# Single-residue replacements in a minibinder against a Paraglaciecola DUF885 family protein

The target is a DUF885 family protein from Paraglaciecola, possibly a single domain of it.

Target sequence: MKNILSFLLLLVYSSCCLAQSSVQFDTLLEEIWQYEMSVKPISATGYGIYEFDDKLSDNSPEGLAAEDQQYRLFLTKLSQIEAKSLSRNEQITLLIQQQKLQNNIDQYHYHAHYMPLTSESGFHSDLAFLPRSTRFKNISDYQNYLARLNQFPHYFEQQIYWMKQGIATGFVQPKAVLIGFENSIRSFIHT

Starting binder sequence: MTIREILENIYEQVKDRAEEVMELAKEQLDGGDAEKIVEQLKEALERLKDHLEKLADILEALQ

In silico complex, binder last:
Amino acid sequence: MKNILSFLLLLVYSSCCLAQSSVQFDTLLEEIWQYEMSVKPISATGYGIYEFDDKLSDNSPEGLAAEDQQYRLFLTKLSQIEAKSLSRNEQITLLIQQQKLQNNIDQYHYHAHYMPLTSESGFHSDLAFLPRSTRFKNISDYQNYLARLNQFPHYFEQQIYWMKQGIATGFVQPKAVLIGFENSIRSFIHT
Amino acid sequence: MTIREILENIYEQVKDRAEEVMELAKEQLDGGDAEKIVEQLKEALERLKDHLEKLADILEALQ
């Protein structure tokens, strides 16, 4: 019957779309991962990925803007995947990736890079932990490490630039909490 | 320039930048967090100096 054949053809079409969407999604996940490792070389070293061991991240204004553009592009590409064509596990992974990319975009636009240090973390810890995570098995590994070390002064200069921008624009930890509380109490007393 | 001199120059440049970071941290963070960052940077510089001395020994032996 025509209706049975049409139904069977729709089932075959739907199965082909699911396979193509899953391949498209897997390819995009690999692209996102490769990009993340390329722009976070110290993190890549920590994961046992040594191909970026001669590099540090580019934290110049242009470098951070390029990262933001790329994360926005990945988010757009993820939005073009038909989520209904993915398995349930793939749909969960898609949502997680979208949230991760959106968080990176929001952190840039919120100027999180204006305060690159906390007492718990920051670029200052890279000096202390990097030798422990770095592979030193051959002369090429030592050459890569020397190239990375030679970039550290510039890497610190980039972070100093952002710290100065943060200070100049008011991205500082509150130091006057008690003063503000005291003034609020005084204001209450006089009203 | 020797390998040791190159590494010593890198250390001094990093030290100068780290000292500037210490002063900026005192301005950007509260006193407790800034003090912790300063101590962490001082420790990191000491470890870097020791590490670069060992690295110089290794690389000079490979020449």

All structures and binding outcomes described here are predictions, with no experimental measurements behind them.

Step 1. K36R, in the binder's second helix, leaves predicted affinity about where it was. K36 rests against target S119 and forms a salt bridge with target E120. The arginine keeps the positive charge and the S119 contact, but it does not form the salt bridge. Since this loss has no evident cost, the ion pair probably contributes little. The starting sequence remains the working design.

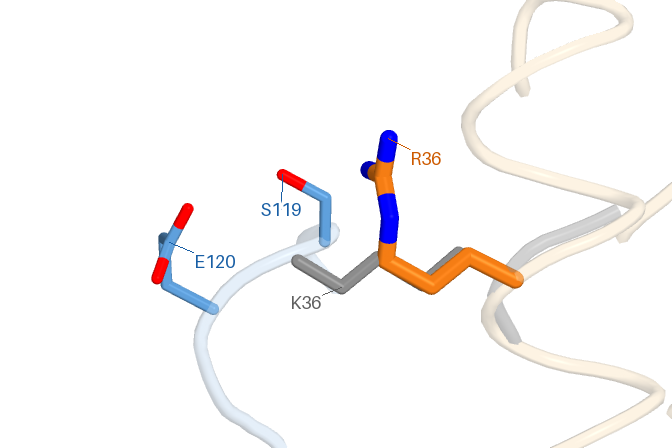
Binder replacement K36R, with the old side chain in gray, the new one in orange, and target residues S119 and E120 in blue. Dashes in these pictures mark polar contacts in a single prediction; the description keeps to bonds found in a majority of the models.

Step 2. D30P, in the loop between the binder's helices, is predicted to be harmful. The backbone of D30 hydrogen bonds to target Q173, whereas the proline variant cannot be placed reliably on the target. Proline has no amide hydrogen and restricts backbone geometry, so it may disturb either this bond or the loop shape that supports it. D30 is kept.

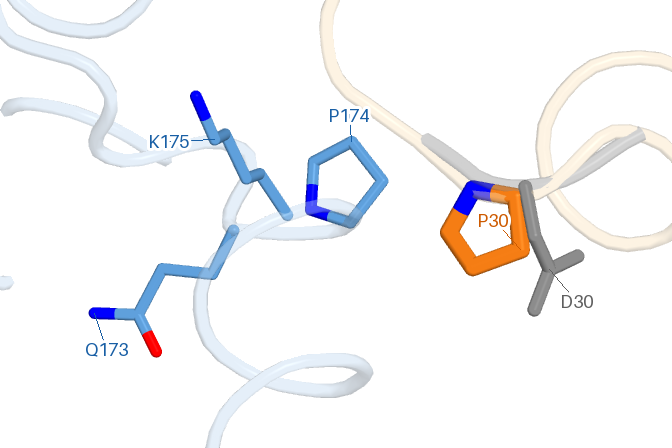
Binder replacement D30P, shown with target Q173, P174 and K175.

Step 3. With Q28E, at the end of the first helix, the design is expected to be a much weaker binder. Q28 lies against target M115, I167 and V172 and hydrogen bonds to the backbone of target Y114 and F171, while its own backbone pairs with that of target Q173. No dependable binding mode emerges for the variant. Glutamate has nearly the same shape as glutamine, which suggests a chemical cause: it cannot donate hydrogen bonds as the amide does, and it brings a charge among nonpolar side chains. The replacement is dropped.

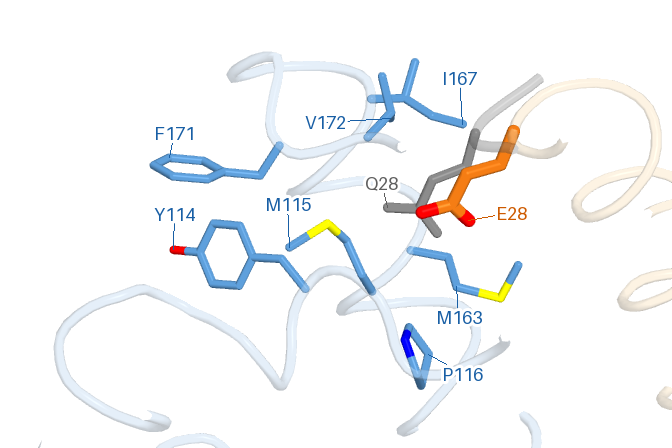
Binder replacement Q28E among target residues including Y114, M115, I167, F171 and V172.

Step 4. A18S, in the first helix, is predicted to be harmless but brings no gain. A18 only grazes target F156, and the serine makes a hydrogen bond to target Y145. A hydroxyl must give up bonds to water when it enters an interface, and that cost may cancel the benefit of the new bond. The working design retains A18.

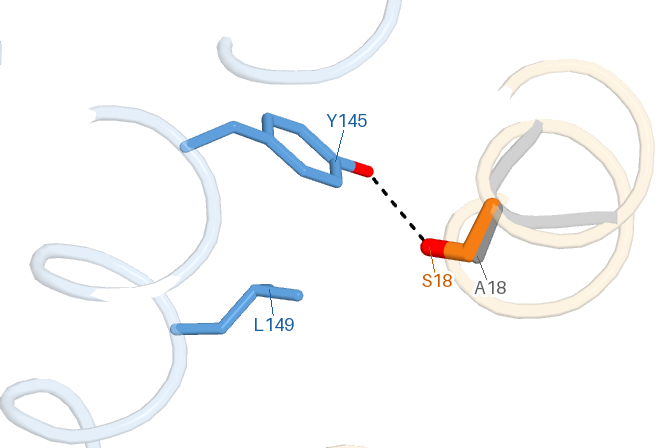
Binder replacement A18S near target Y145 and L149, with the earlier binder superimposed on the new pose.

Step 5. For V21F, also in the first helix, predicted affinity is much lower. V21 sits in a hydrophobic patch formed by target F123, F156, I160 and M163. The phenylalanine variant has no trustworthy pose from which to read new contacts. A likely explanation is that valine already fills the available space, so an aromatic ring, although suitably nonpolar, pushes the helix away from the target. V21 stays.

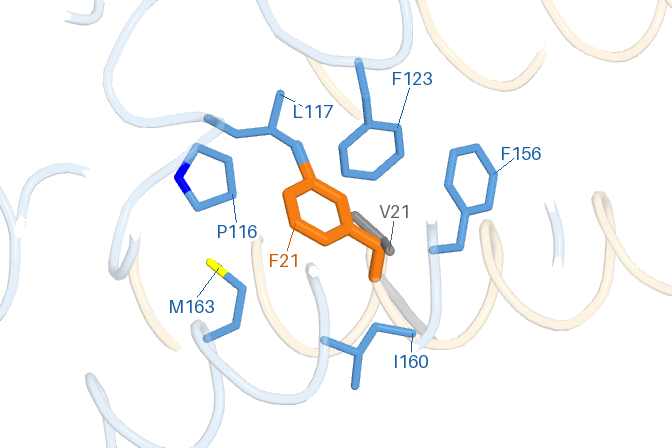
Binder replacement V21F with target P116, L117, F123, F156, I160 and M163.

Step 6. Q28R is predicted to be very harmful. Where glutamine joins the end of the first helix to the backbone of target Y114 and F171, arginine leaves the binder without a well-defined position. Arginine can donate hydrogen bonds, so that ability alone appears insufficient here. Its greater length and its charge probably both suit the space beside target M115 and I167 poorly. With neither charge tolerated, Q28 is retained.

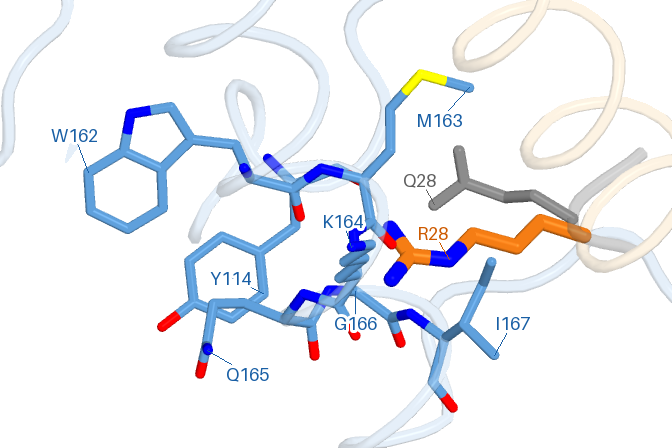
Binder replacement Q28R, overlaid on the earlier design's pose, with target residues including Y114, M163, G166 and I167.

Step 7. The loop replacement L29I is expected to give a weaker binder. L29 leans on target Q173, and its backbone hydrogen bonds to target K175. The placement of the isoleucine variant is uncertain, so contacts cannot settle why so modest a change matters. One possibility is that branching next to the backbone fits this turn badly. The working design is unchanged.

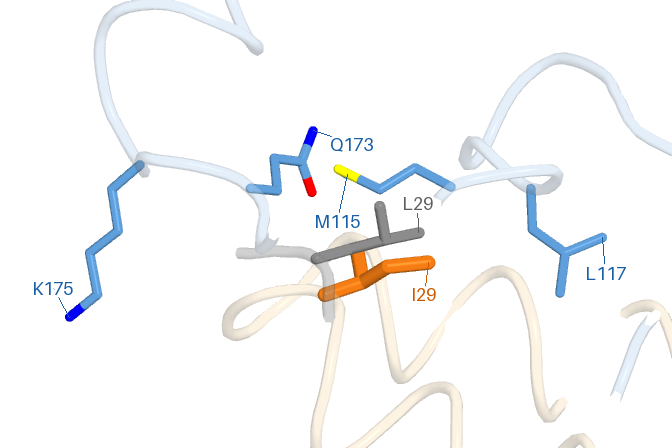
Binder replacement L29I beside target M115, L117, Q173 and K175.

Step 8. I58V, near the end of the second helix, makes no appreciable difference to predicted affinity. Both side chains lie against target Y142, so the extra carbon of isoleucine seems dispensable. Elsewhere, binder D33 loses its packing against target S119, with no apparent net penalty. The replacement is not carried forward.

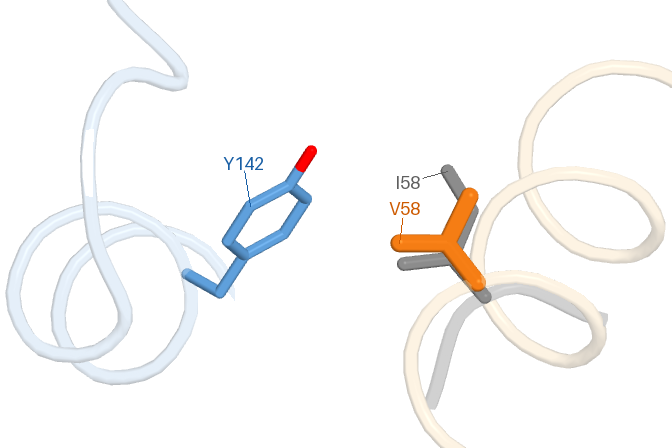
Binder replacement I58V next to target Y142.

Step 9. R17K, in the first helix, is predicted to be helpful. R17 lies across target F156, E157 and I160 without forming a salt bridge. The lysine keeps the contacts with F156 and I160, adds one with target P153, and does form a salt bridge with E157. Both residues are positive, so the gain probably comes from geometry: the shorter lysine can lay its carbon chain on the nonpolar surface while its amine meets the carboxylate. R17K enters the working design.

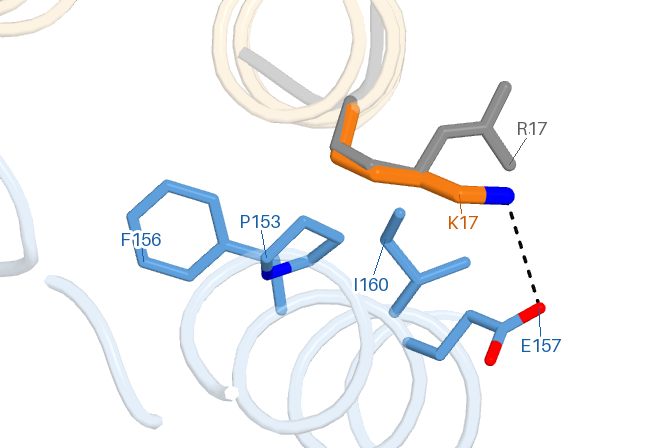
Binder replacement R17K with target P153, F156, E157 and I160.

Step 10. Predicted affinity is much lower when Q28F is added to the working design. The glutamine contacts target M115, I167 and V172, which might seem good partners for an aromatic ring, yet the variant finds no convincing pose. Phenylalanine is bulkier and cannot reproduce the side-chain hydrogen bonds to the target backbone. Because it is uncharged, the result suggests that avoiding charge is only part of what this site requires. Q28 is kept.

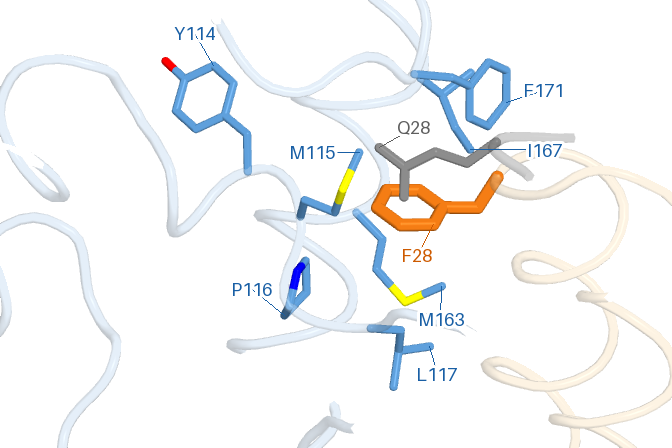
Binder replacement Q28F among target residues including Y114, M115, M163, I167 and F171.

Step 11. With L29Y in the loop, the design is expected to be a much stronger binder. In the working design, L29 touches only target Q173. The tyrosine preserves that contact, extends over target M115 and L117, and hydrogen bonds to the L117 backbone. The bond from the binder backbone to target K175, seen in the starting design, also reappears. The likely advantage is reach combined with a polar tip, which neither leucine nor isoleucine offers. The working design now carries R17K and L29Y.

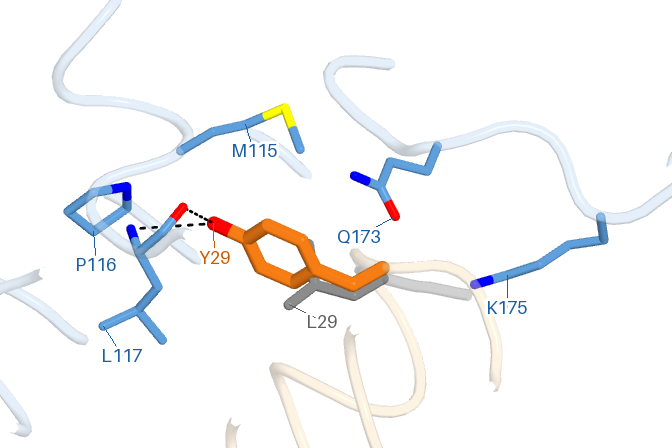
Binder replacement L29Y with target M115, P116, L117, Q173 and K175.

Step 12. Q28M, next to the new tyrosine, is predicted to be harmful. Methionine stays against target M115 and I167 and reaches target M163, but it loses the V172 contact and the hydrogen bonds to target Y114, F171 and Q173. Binder Y29 also loses its backbone bond to target K175. Nonpolar packing apparently does not make up for the glutamine's hydrogen bonds. The penalty is smaller than for glutamate, arginine or phenylalanine, perhaps because methionine is neutral and flexible, though Y29 may also cushion the loss. The replacement is discarded.

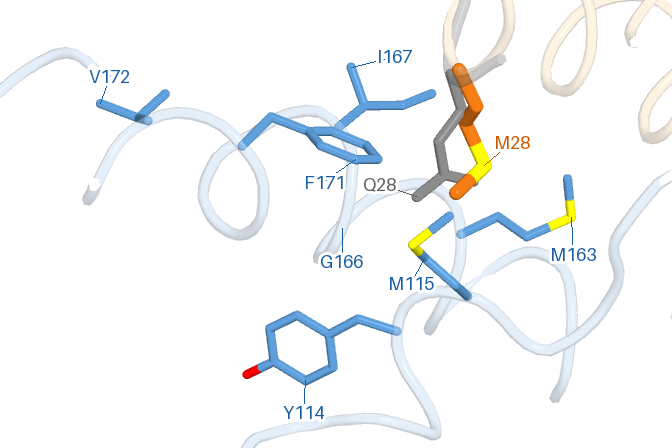
Binder replacement Q28M with target residues including Y114, M115, M163, I167 and V172.

Step 13. For A44F, in the middle of the second helix, predicted affinity is higher. A44 makes only glancing contact with target H124, L127 and A128, while the phenylalanine settles against L127, A128 and F156. In addition, binder V14 gains a contact with target F156, and binder L52 with target L149. The ring appears to fill a hydrophobic gap that alanine leaves open, in contrast to position 21, where the original side chain is already well enclosed. A44F joins the working design.

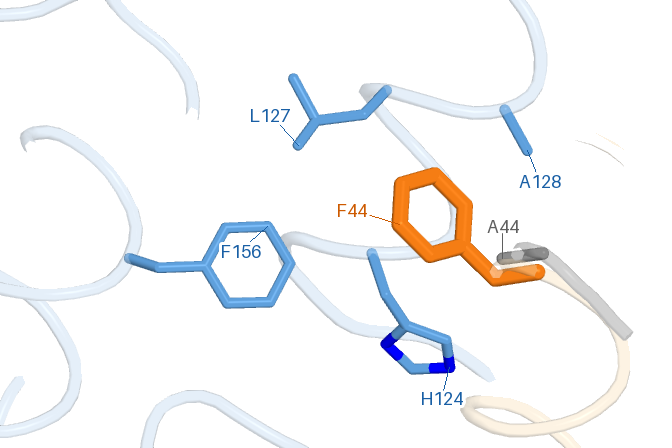
Binder replacement A44F with target H124, L127, A128 and F156.

Step 14. L59W, near the binder's C-terminus, is predicted to be neutral. L59 contacts target Y142 and L146, and tryptophan keeps both while extending to target Q143. Binder I3 also comes against target L146, and binder F44 against target F152. The added contacts do not explain the flat result, although a large ring near the edge of the interface may remain partly exposed and so add little. L59 is retained.

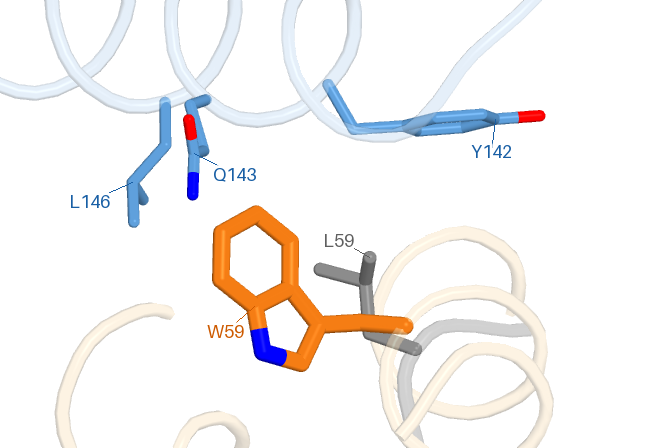
Binder replacement L59W beside target Y142, Q143 and L146.

Step 15. With L52I, in the second helix, predicted affinity is essentially unchanged. L52 touches target L149, whereas isoleucine has no consistent contact with the target. Meanwhile, binder L7, K17 and F44 gain packing against target L146, E157 and F152, respectively. Either the L149 contact is minor or these shifts compensate for it. The working design keeps L52.

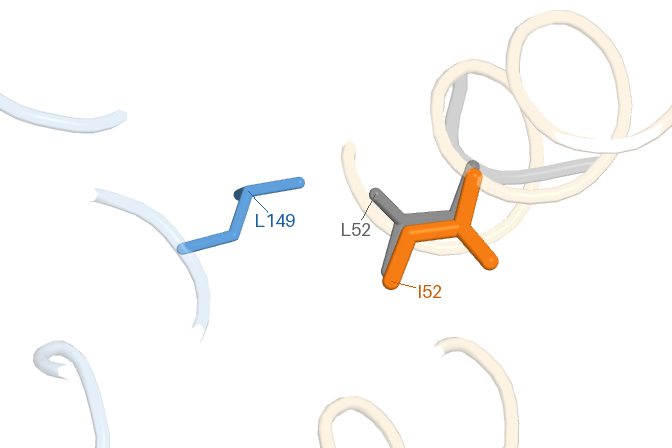
Binder replacement L52I near target L149.

The best design overall is the one reached at step 13, which combines R17K, L29Y and A44F. It is expected to be a much stronger binder than the starting design, and its interface is modelled with confidence.

Final binder sequence: MTIREILENIYEQVKDKAEEVMELAKEQYDGGDAEKIVEQLKEFLERLKDHLEKLADILEALQ

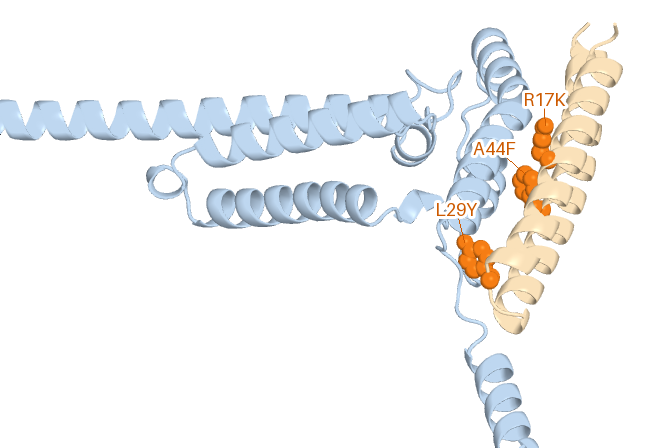
The whole final complex, with the target in pale blue, the binder in pale orange, and the side chains changed by R17K, L29Y and A44F as orange spheres.

The predictions favor a binder that hydrogen bonds precisely to the target segments around M115 and Q173 while covering the neighboring hydrophobic helices. At binder position 28, glutamine is preferred to every alternative tried, probably because its neutral amide bonds to the target backbone in otherwise nonpolar surroundings. Position 29 does best with tyrosine, which reaches target M115 and L117, and position 30 appears to need a backbone free to bond with target Q173.

Along the binder's helices, the favored side chains match the space available: a compact valine at 21, a phenylalanine at 44 against target L127, A128 and F156, and a lysine at 17 that pairs with target E157. Binder positions 18, 36, 52, 58 and 59 tolerate the replacements tried but gain nothing from them. The changes to avoid, according to the predictions, are a charged or purely hydrophobic side chain at 28, a bulky ring at 21, isoleucine at 29 and proline at 30.